Side-chain chemistry at the surface of an archaeal DUF2703 protein

A site that mixes hydrocarbon with charge poses a chemical problem for any binder: nonpolar groups gain from leaving water, whereas polar groups pay for leaving it unless they find new partners. The target here, a DUF2703 domain-containing protein from a Candidatus Bathyarchaeota archaeon, presents such a site across a helix and its neighbouring strands. All structures and binding outcomes described are computed predictions, with no experimental measurement behind them.

The target sequence, possibly one domain of the protein, is: MKIKIELLHTKDCPYWKEALKTIIEIINEYKIDAELKAITIGGIRKAEKYSFPGSPTIRINGVDIDPKYKGGIGLGYRIYFYNGKPYGYPPRKMIITALKNLGAIP

The starting design, a helical minibinder of 78 residues, is: MDERVLRVLRGEEDLEAYVREIREIARELGLSESKTRVYVQLERVEVEQYREDGEEALESDFSEGPREILEEAVRELQ

Computed backbone of the complex, before any changes:
């Protein structure tokens, strides 16, 4: 079971390396067979091409990890809500939940 | 930016040789095997990202060499 994980981020995003590190730690901890790529969204044309709603964005097999995802296109920062609290990056548990929903983690 | 790092980013120098150097530095600094694997994987993803995205990639993320990055990781463990 090979899954594809993409991290999309703007040049000035302050959280993308920590997000990438978190994804890698989860992959290693759960021994997930994943292909991981980071993609720089340098301008509005690329944001449109990738349907990028804001930084950072994580997709697993092309599907946004946030079940409350509403779409949109922009070069701004994205706010994630998890258990009623706001985050400027996807919380670790949100990533794990998305992987469980795909059957990559039991 | 380190000139050798620039050659790796441009595909002019062998990525696997660079990865071996990262592992050697991690060993010298006493970084655990699991932590070393994370940083090796980080570097691989970032090099591939730069090679695919070119000048769009944020060059400041490569302003420090691998030794400086790993030394900071060790300090965070303190």
């Amino acid at each position: 079971m090979k899954i594809k994980i993409e991290l999309l981020h703007t040049k000035d995003c302050p959280y993308w390396k920590e997000a990438l590190k978190t994804i890698i730690e989860i992959i290693n901890e759960y021994k997930i067979d994943a292909e991981l790529k980071a993609i720089t969204i340098g301008g509005i044309r690329k944001a449109e091409k990738y349907s990028f709603p804001g930084s950072p964005t994580i997709r697993i097999n092309g599907v946004d990890i946030d079940p409350k995802y509403k779409g949109g296109i922009g070069l701004g920062y994205r706010i994630y809500f998890y258990n009623g609290k706001p985050y400027g990056y996807p919380p670790r548990k949100m990533i794990i939940t998305a992987l469980k929903n795909l059957g990559a983690i039991p | 930016m380190d000139e050798r790092v620039l050659r790796v980013l441009r595909g002019e120098e062998d990525l696997e040789a660079y990865v071996r150097e990262i592992r050697e530095i991690a060993r010298e600094l006493g970084l655990s095997e699991s932590k070393t694997r994370v940083y090796v994987q980080l570097e691989r993803v970032e090099v591939e990202q730069y090679r695919e995205d070119g000048e769009e990639a944020l060059e400041s993320d490569f302003s420090e060499g691998p030794r400086e990055i790993l030394e900071e990781a060790v300090r965070e463990l303190q």

The binder meets the target through its third and fourth helices. Each design makes a pair of replacements in the running best, initially the starting design, and is compared with it. Replaced residues always belong to the binder, and the residues they touch to the target.

The first design changes Q to L at position 41 and E to M at position 46. Q41 lies against the target's I24 and hydrogen-bonds to N28, while E46 rests on W16 and forms a salt bridge with K17. Predicted engagement of the target persists essentially unchanged, and the starting design stays. L41 keeps only I24, and M46 touches W16 and K17. Added nonpolar surface may roughly offset the lost polar bonds.

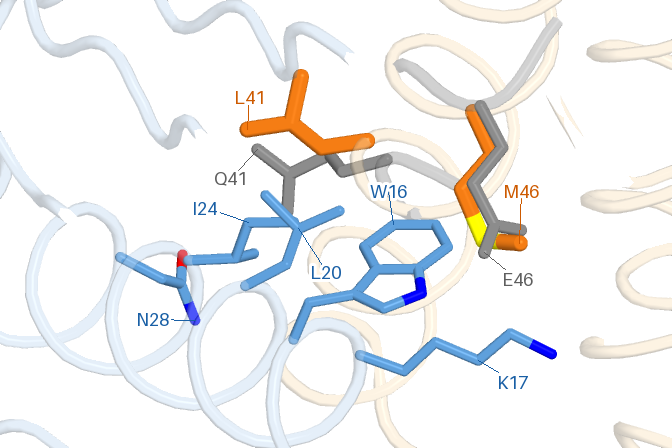
Q to L at position 41 and E to M at position 46 near target W16, K17, I24 and N28, with old side chains gray, new ones orange and target residues blue. The close-ups each come from a single predicted structure, whose polar contacts are dashed; the text follows the consensus of the predictions, so the two can differ.

The next design changes V to Y at position 38 and V to T at position 45, both in the third helix. V38 touches the target's I24 and E25, and V45 sits among L20, L36 and A38. The computed binding outlook is strongly negative, and the pair is dropped. No reliable complex emerges. Threonine may bring an unpartnered hydroxyl into a nonpolar patch, although the tyrosine could also be responsible.

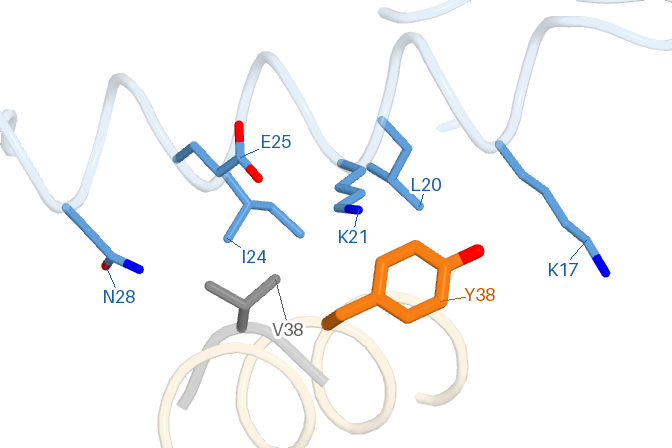
V to Y at position 38, with target K21, I24, E25 and N28.

Another design changes E to L at position 46 and D to E at position 53. E46 contacts W16 and K17, while D53 hydrogen-bonds to the target's T40 and pairs with K46. This variant wins on predicted affinity and becomes the running best. L46 keeps W16 without the salt bridge, and E53 preserves the aspartate's bonds while also reaching I39. Leucine plausibly suits the indole ring and glutamate adds reach, but their contributions cannot be separated.

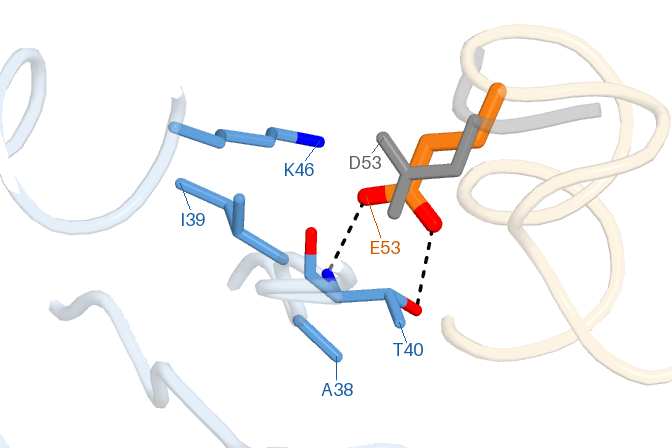
D to E at position 53, with target I39, T40 and K46.

The following design changes Y to K at position 39 and E to R at position 56. Y39 only grazes the target's K21, whereas E56, in the fourth helix, touches T40, bonds to the G42 backbone and pairs with K46. The replacements produce much looser modelled binding and are discarded. The binder's placement becomes uncertain, perhaps because both add positive charge near target lysines.

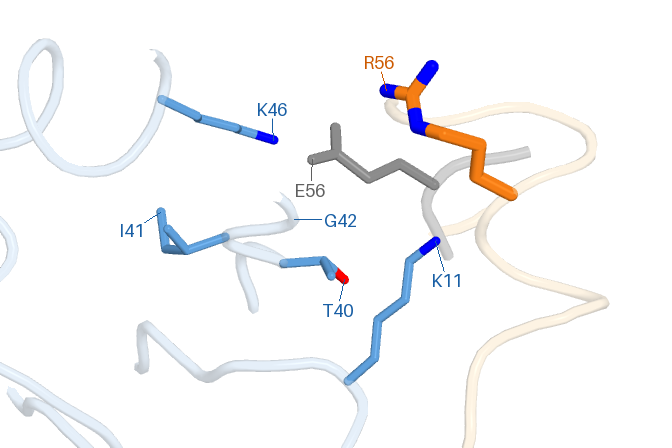
E to R at position 56, laid onto the earlier design's pose, with target K11, T40, G42 and K46.

Next come V to F at position 38 and L to E at position 77. V38 now lies against the target's K21, I24 and E25, while L77, in the fifth helix, makes no lasting contact. With both present, the binder's hold is expected to tighten, and this design becomes the running best. F38 meets the same residues, and E77 stays off the interface. The ring probably covers their hydrocarbon portions more fully, though an indirect effect of E77 remains possible.

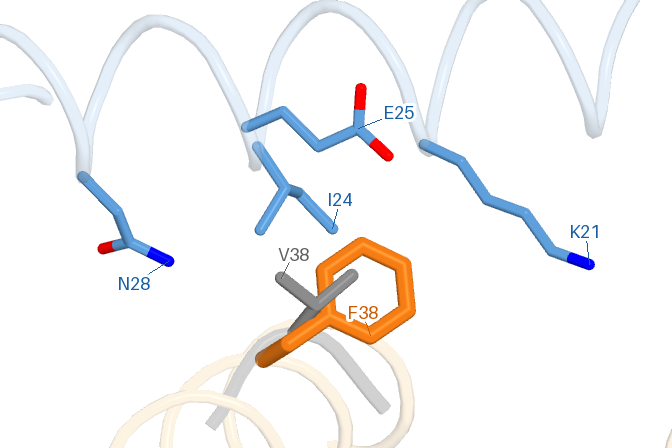
V to F at position 38, with target K21, I24 and E25.

A further design changes F to Y at position 38, over K21, I24 and E25, and E to Q at position 55, a loop residue that brushes the target's K11. Predicted engagement wanes, so neither is kept. Y38 loses E25, Q55 has no stable partner, and the binder's D61 no longer packs against K17. The added hydroxyl may fit poorly, or removing a negative charge near K11 may be costly.

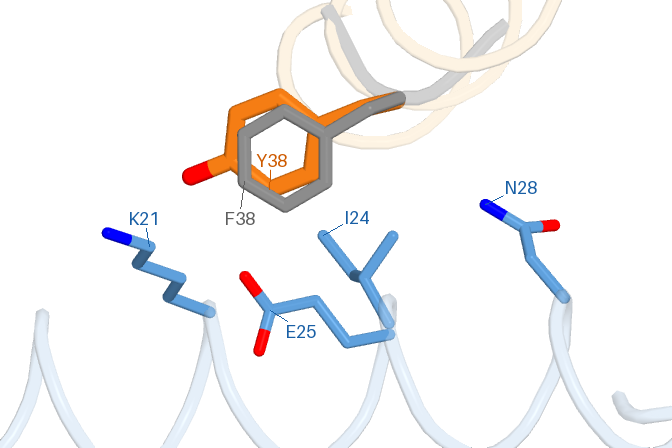
F to Y at position 38, with target K21, I24 and E25.

The next pair is Q to M at position 49 and A to L at position 57. Q49 hydrogen-bonds to the target's H9 and T40 and rests on A38, while A57 scarcely reaches T40. The modelled binding outlook is negative, and the running best stands. M49 touches H9, W16 and A38, and L57 meets K11, but the hydrogen bonds from both position 49 and the binder's E53 disappear. Nonpolar contact seems a poor substitute for that network.

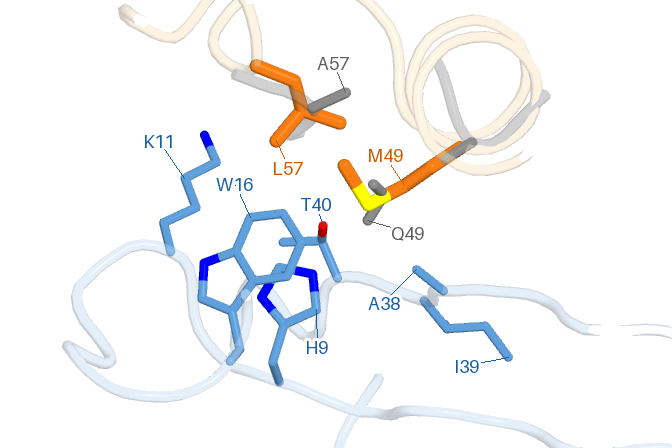
Q to M at position 49 and A to L at position 57, with target H9, K11, W16, A38 and T40.

Another design changes E to K at position 48 and D to E at position 61. E48 has no persistent target contact, and D61, in the fourth helix, forms a salt bridge with K17. The variant comes out ahead on predicted affinity and becomes the running best. K48 remains unengaged, while E61 keeps the bridge and adds W16, and the binder's E55 settles against K11. The extra methylene may let one residue serve both ring and charge, although K48 could contribute indirectly.

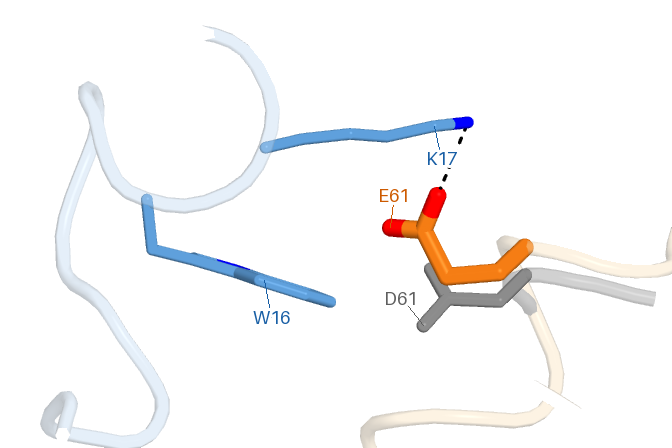
D to E at position 61, with target W16 and K17.

The following design changes F to V at position 38 and Q to H at position 49. F38 covers the target's K21, I24 and E25, and Q49 links H9 and T40 beside A38. Together they produce far looser computed binding and are rejected. V38 loses K21, yet H49 keeps both hydrogen bonds, adds another to the A38 backbone and reaches W16 and I39. These contacts do not readily explain so large a decline.

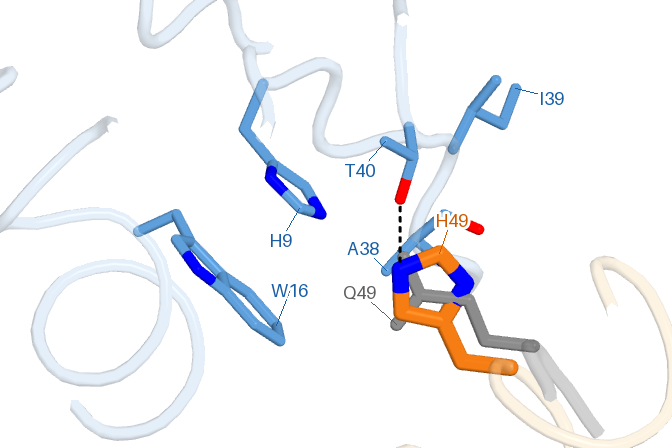
Q to H at position 49, with target H9, W16, A38, I39 and T40.

Then come R to E at position 37 and L to I at position 42, both in the third helix. R37 leans on the target's N28, and L42 on L20 and I24. With these replacements, the hold is predicted to loosen sharply, and they are set aside. No dependable binding arrangement is found. Isoleucine branches closer to the backbone and may fit badly, or the new acid may be repelled by the target's E25.

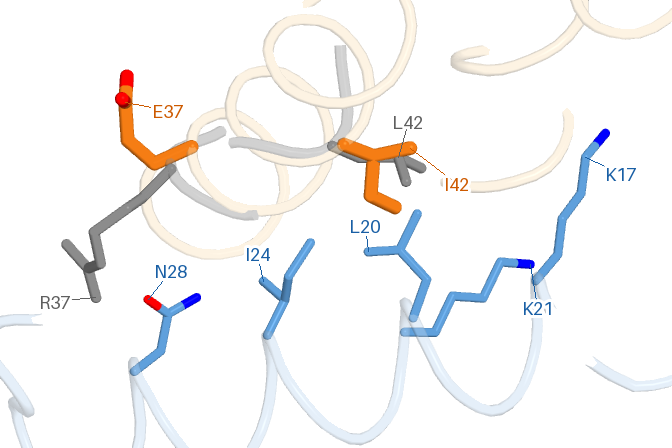
R to E at position 37 and L to I at position 42, with target L20, I24 and N28.

A further design changes Q to E at position 41 and V to F at position 45. Q41 touches the target's I24 and bonds to N28, while V45 sits against L20 and L36. Modelled engagement falls steeply, leaving the running best in place. The complex is too uncertain to yield contacts. Phenylalanine may crowd the leucines, and glutamate would put a charge beside nonpolar I24.

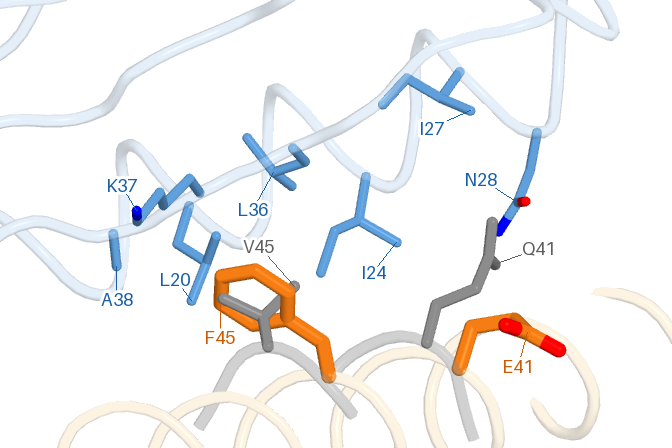
Q to E at position 41 and V to F at position 45, with target L20, I24, N28 and L36.

The next design changes L to E at position 46, which rests on the target's W16, and Q to Y at position 49, which contacts H9, A38 and T40. The predicted binding outlook is very poor, and neither is retained. No credible pose results. Since the starting design accommodates E46, the bulky tyrosine is the likelier cause, though it is not tested alone.

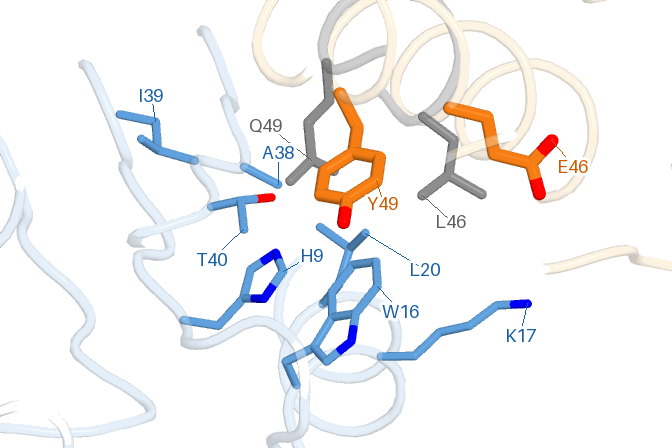
L to E at position 46 and Q to Y at position 49, laid onto the earlier design's pose, with target H9, W16, A38 and T40.

Another pairs F to V at position 38, over K21, I24 and E25, with E to D at position 59, a fourth-helix residue lacking a regular target partner. It loses to the running best on predicted affinity and is dropped. V38 keeps the same neighbours and D59 gains a salt bridge with K17, but the binder's E55 releases K11 and its L58 leaves W16. Those losses and the smaller side chain at position 38 may outweigh the new bridge.

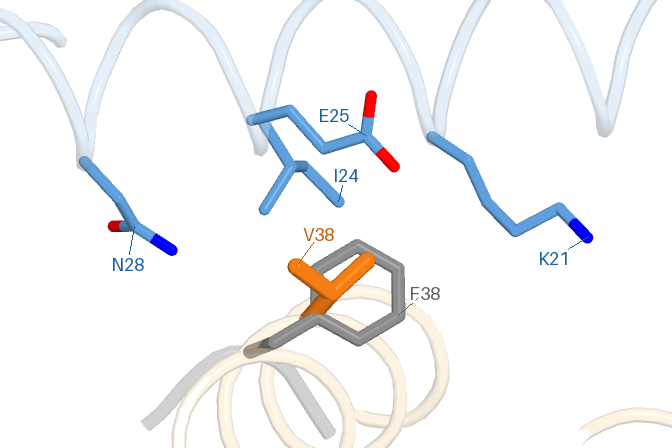
F to V at position 38, with target K21, I24 and E25.

The following design combines F to V at position 38, on that same patch, with E to D at position 53, which contacts the target's I39, T40 and K46. The pair produces looser modelled binding and is not carried forward. V38 loses K21, and D53 keeps its polar bonds but loses I39. Both shorter side chains probably bury less surface.

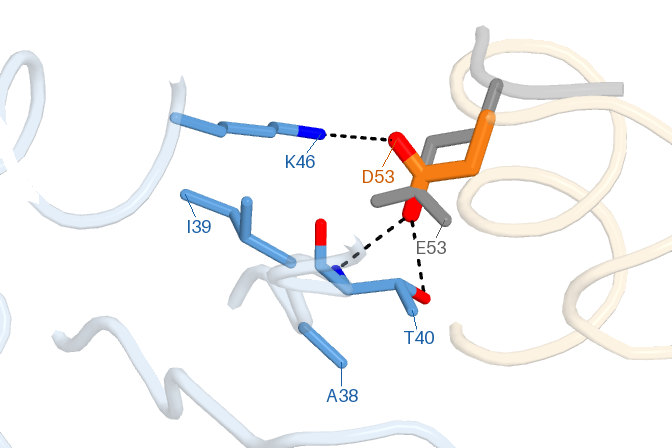
E to D at position 53, with target I39, T40 and K46.

Next are V to W at position 45, against the target's L20 and L36, and E to V at position 61, which touches W16 and pairs with K17. The binder's hold is expected to weaken greatly, so the running best remains. The binder finds no well-defined position. Tryptophan may be too large for the space, while valine at position 61 cannot form the salt bridge.

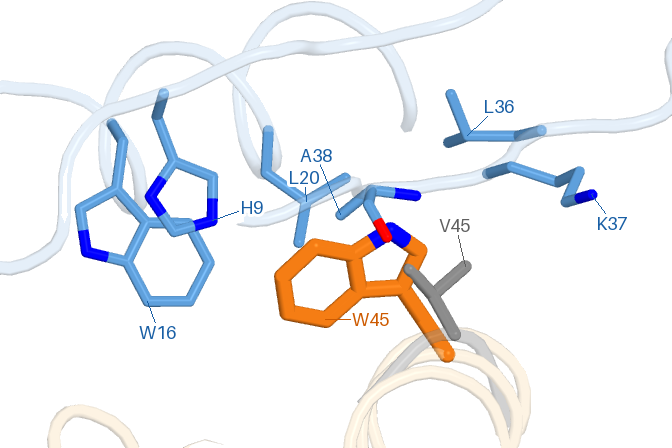
V to W at position 45, laid onto the earlier design's pose, with target L20, L36 and A38.

A further design changes V to A at position 45, beside L20 and L36, and E to Y at position 55, which now forms a salt bridge with the target's K11. Predicted engagement drops markedly, and both are discarded. No trustworthy complex is obtained. Alanine may leave a gap against the leucines, and tyrosine removes the charge that pairs with K11.

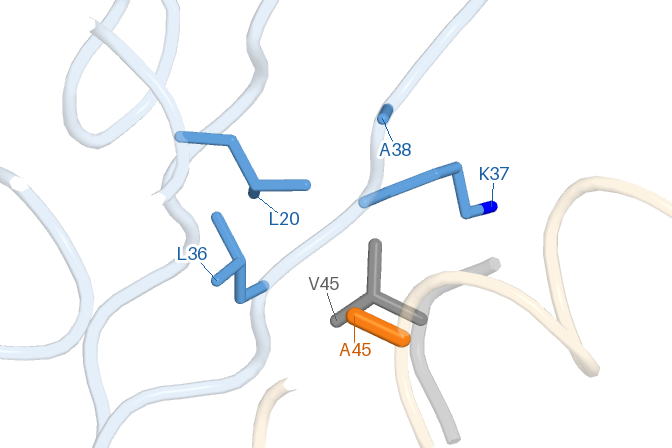
V to A at position 45, with target L20, L36 and A38.

The best design overall carries F38, L46, K48, E53, E61 and E77. It is predicted to bind far better than the starting design, with a confidently modelled interface.

Its sequence is: MDERVLRVLRGEEDLEAYVREIREIARELGLSESKTRFYVQLERVLVKQYREEGEEALESEFSEGPREILEEAVREEQ

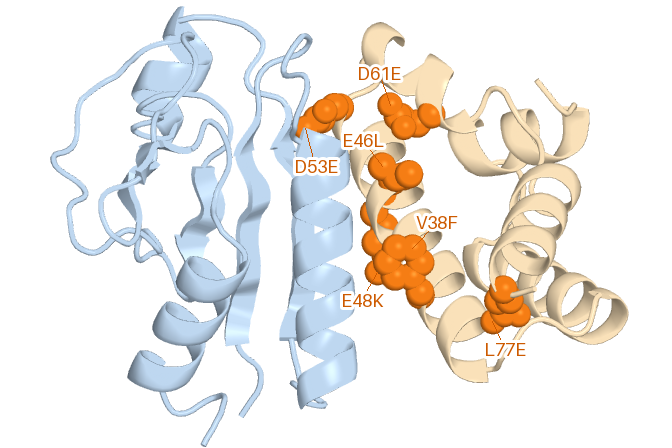
The whole final complex, with the target pale blue, the binder pale orange and side chains that differ from the start as orange spheres.

Because replacements come in pairs, the preferences of individual positions remain inferences. The predictions favor a nonpolar face on the binder's third helix: phenylalanine at position 38 over the target's K21, I24 and E25, leucine at 42 against L20 and I24, valine at 45 against L20 and L36, and leucine at 46 on W16. Position 45 appears to need a nonpolar side chain of closely matched size, since every design with a smaller, larger or more polar residue there fares far worse.

Around this face, the predictions favor glutamine at binder position 49 to bond with the target's H9 and T40, and glutamates at 53, 55 and 61 to meet K46, K11 and K17. Q41 supplies a hydrogen bond to N28, although a design with leucine there holds level. The predictions disfavor valine or tyrosine in place of F38, rings or methionine at position 49, and the removal or reversal of negative charge at positions 55, 56 and 61, which face the target's lysines.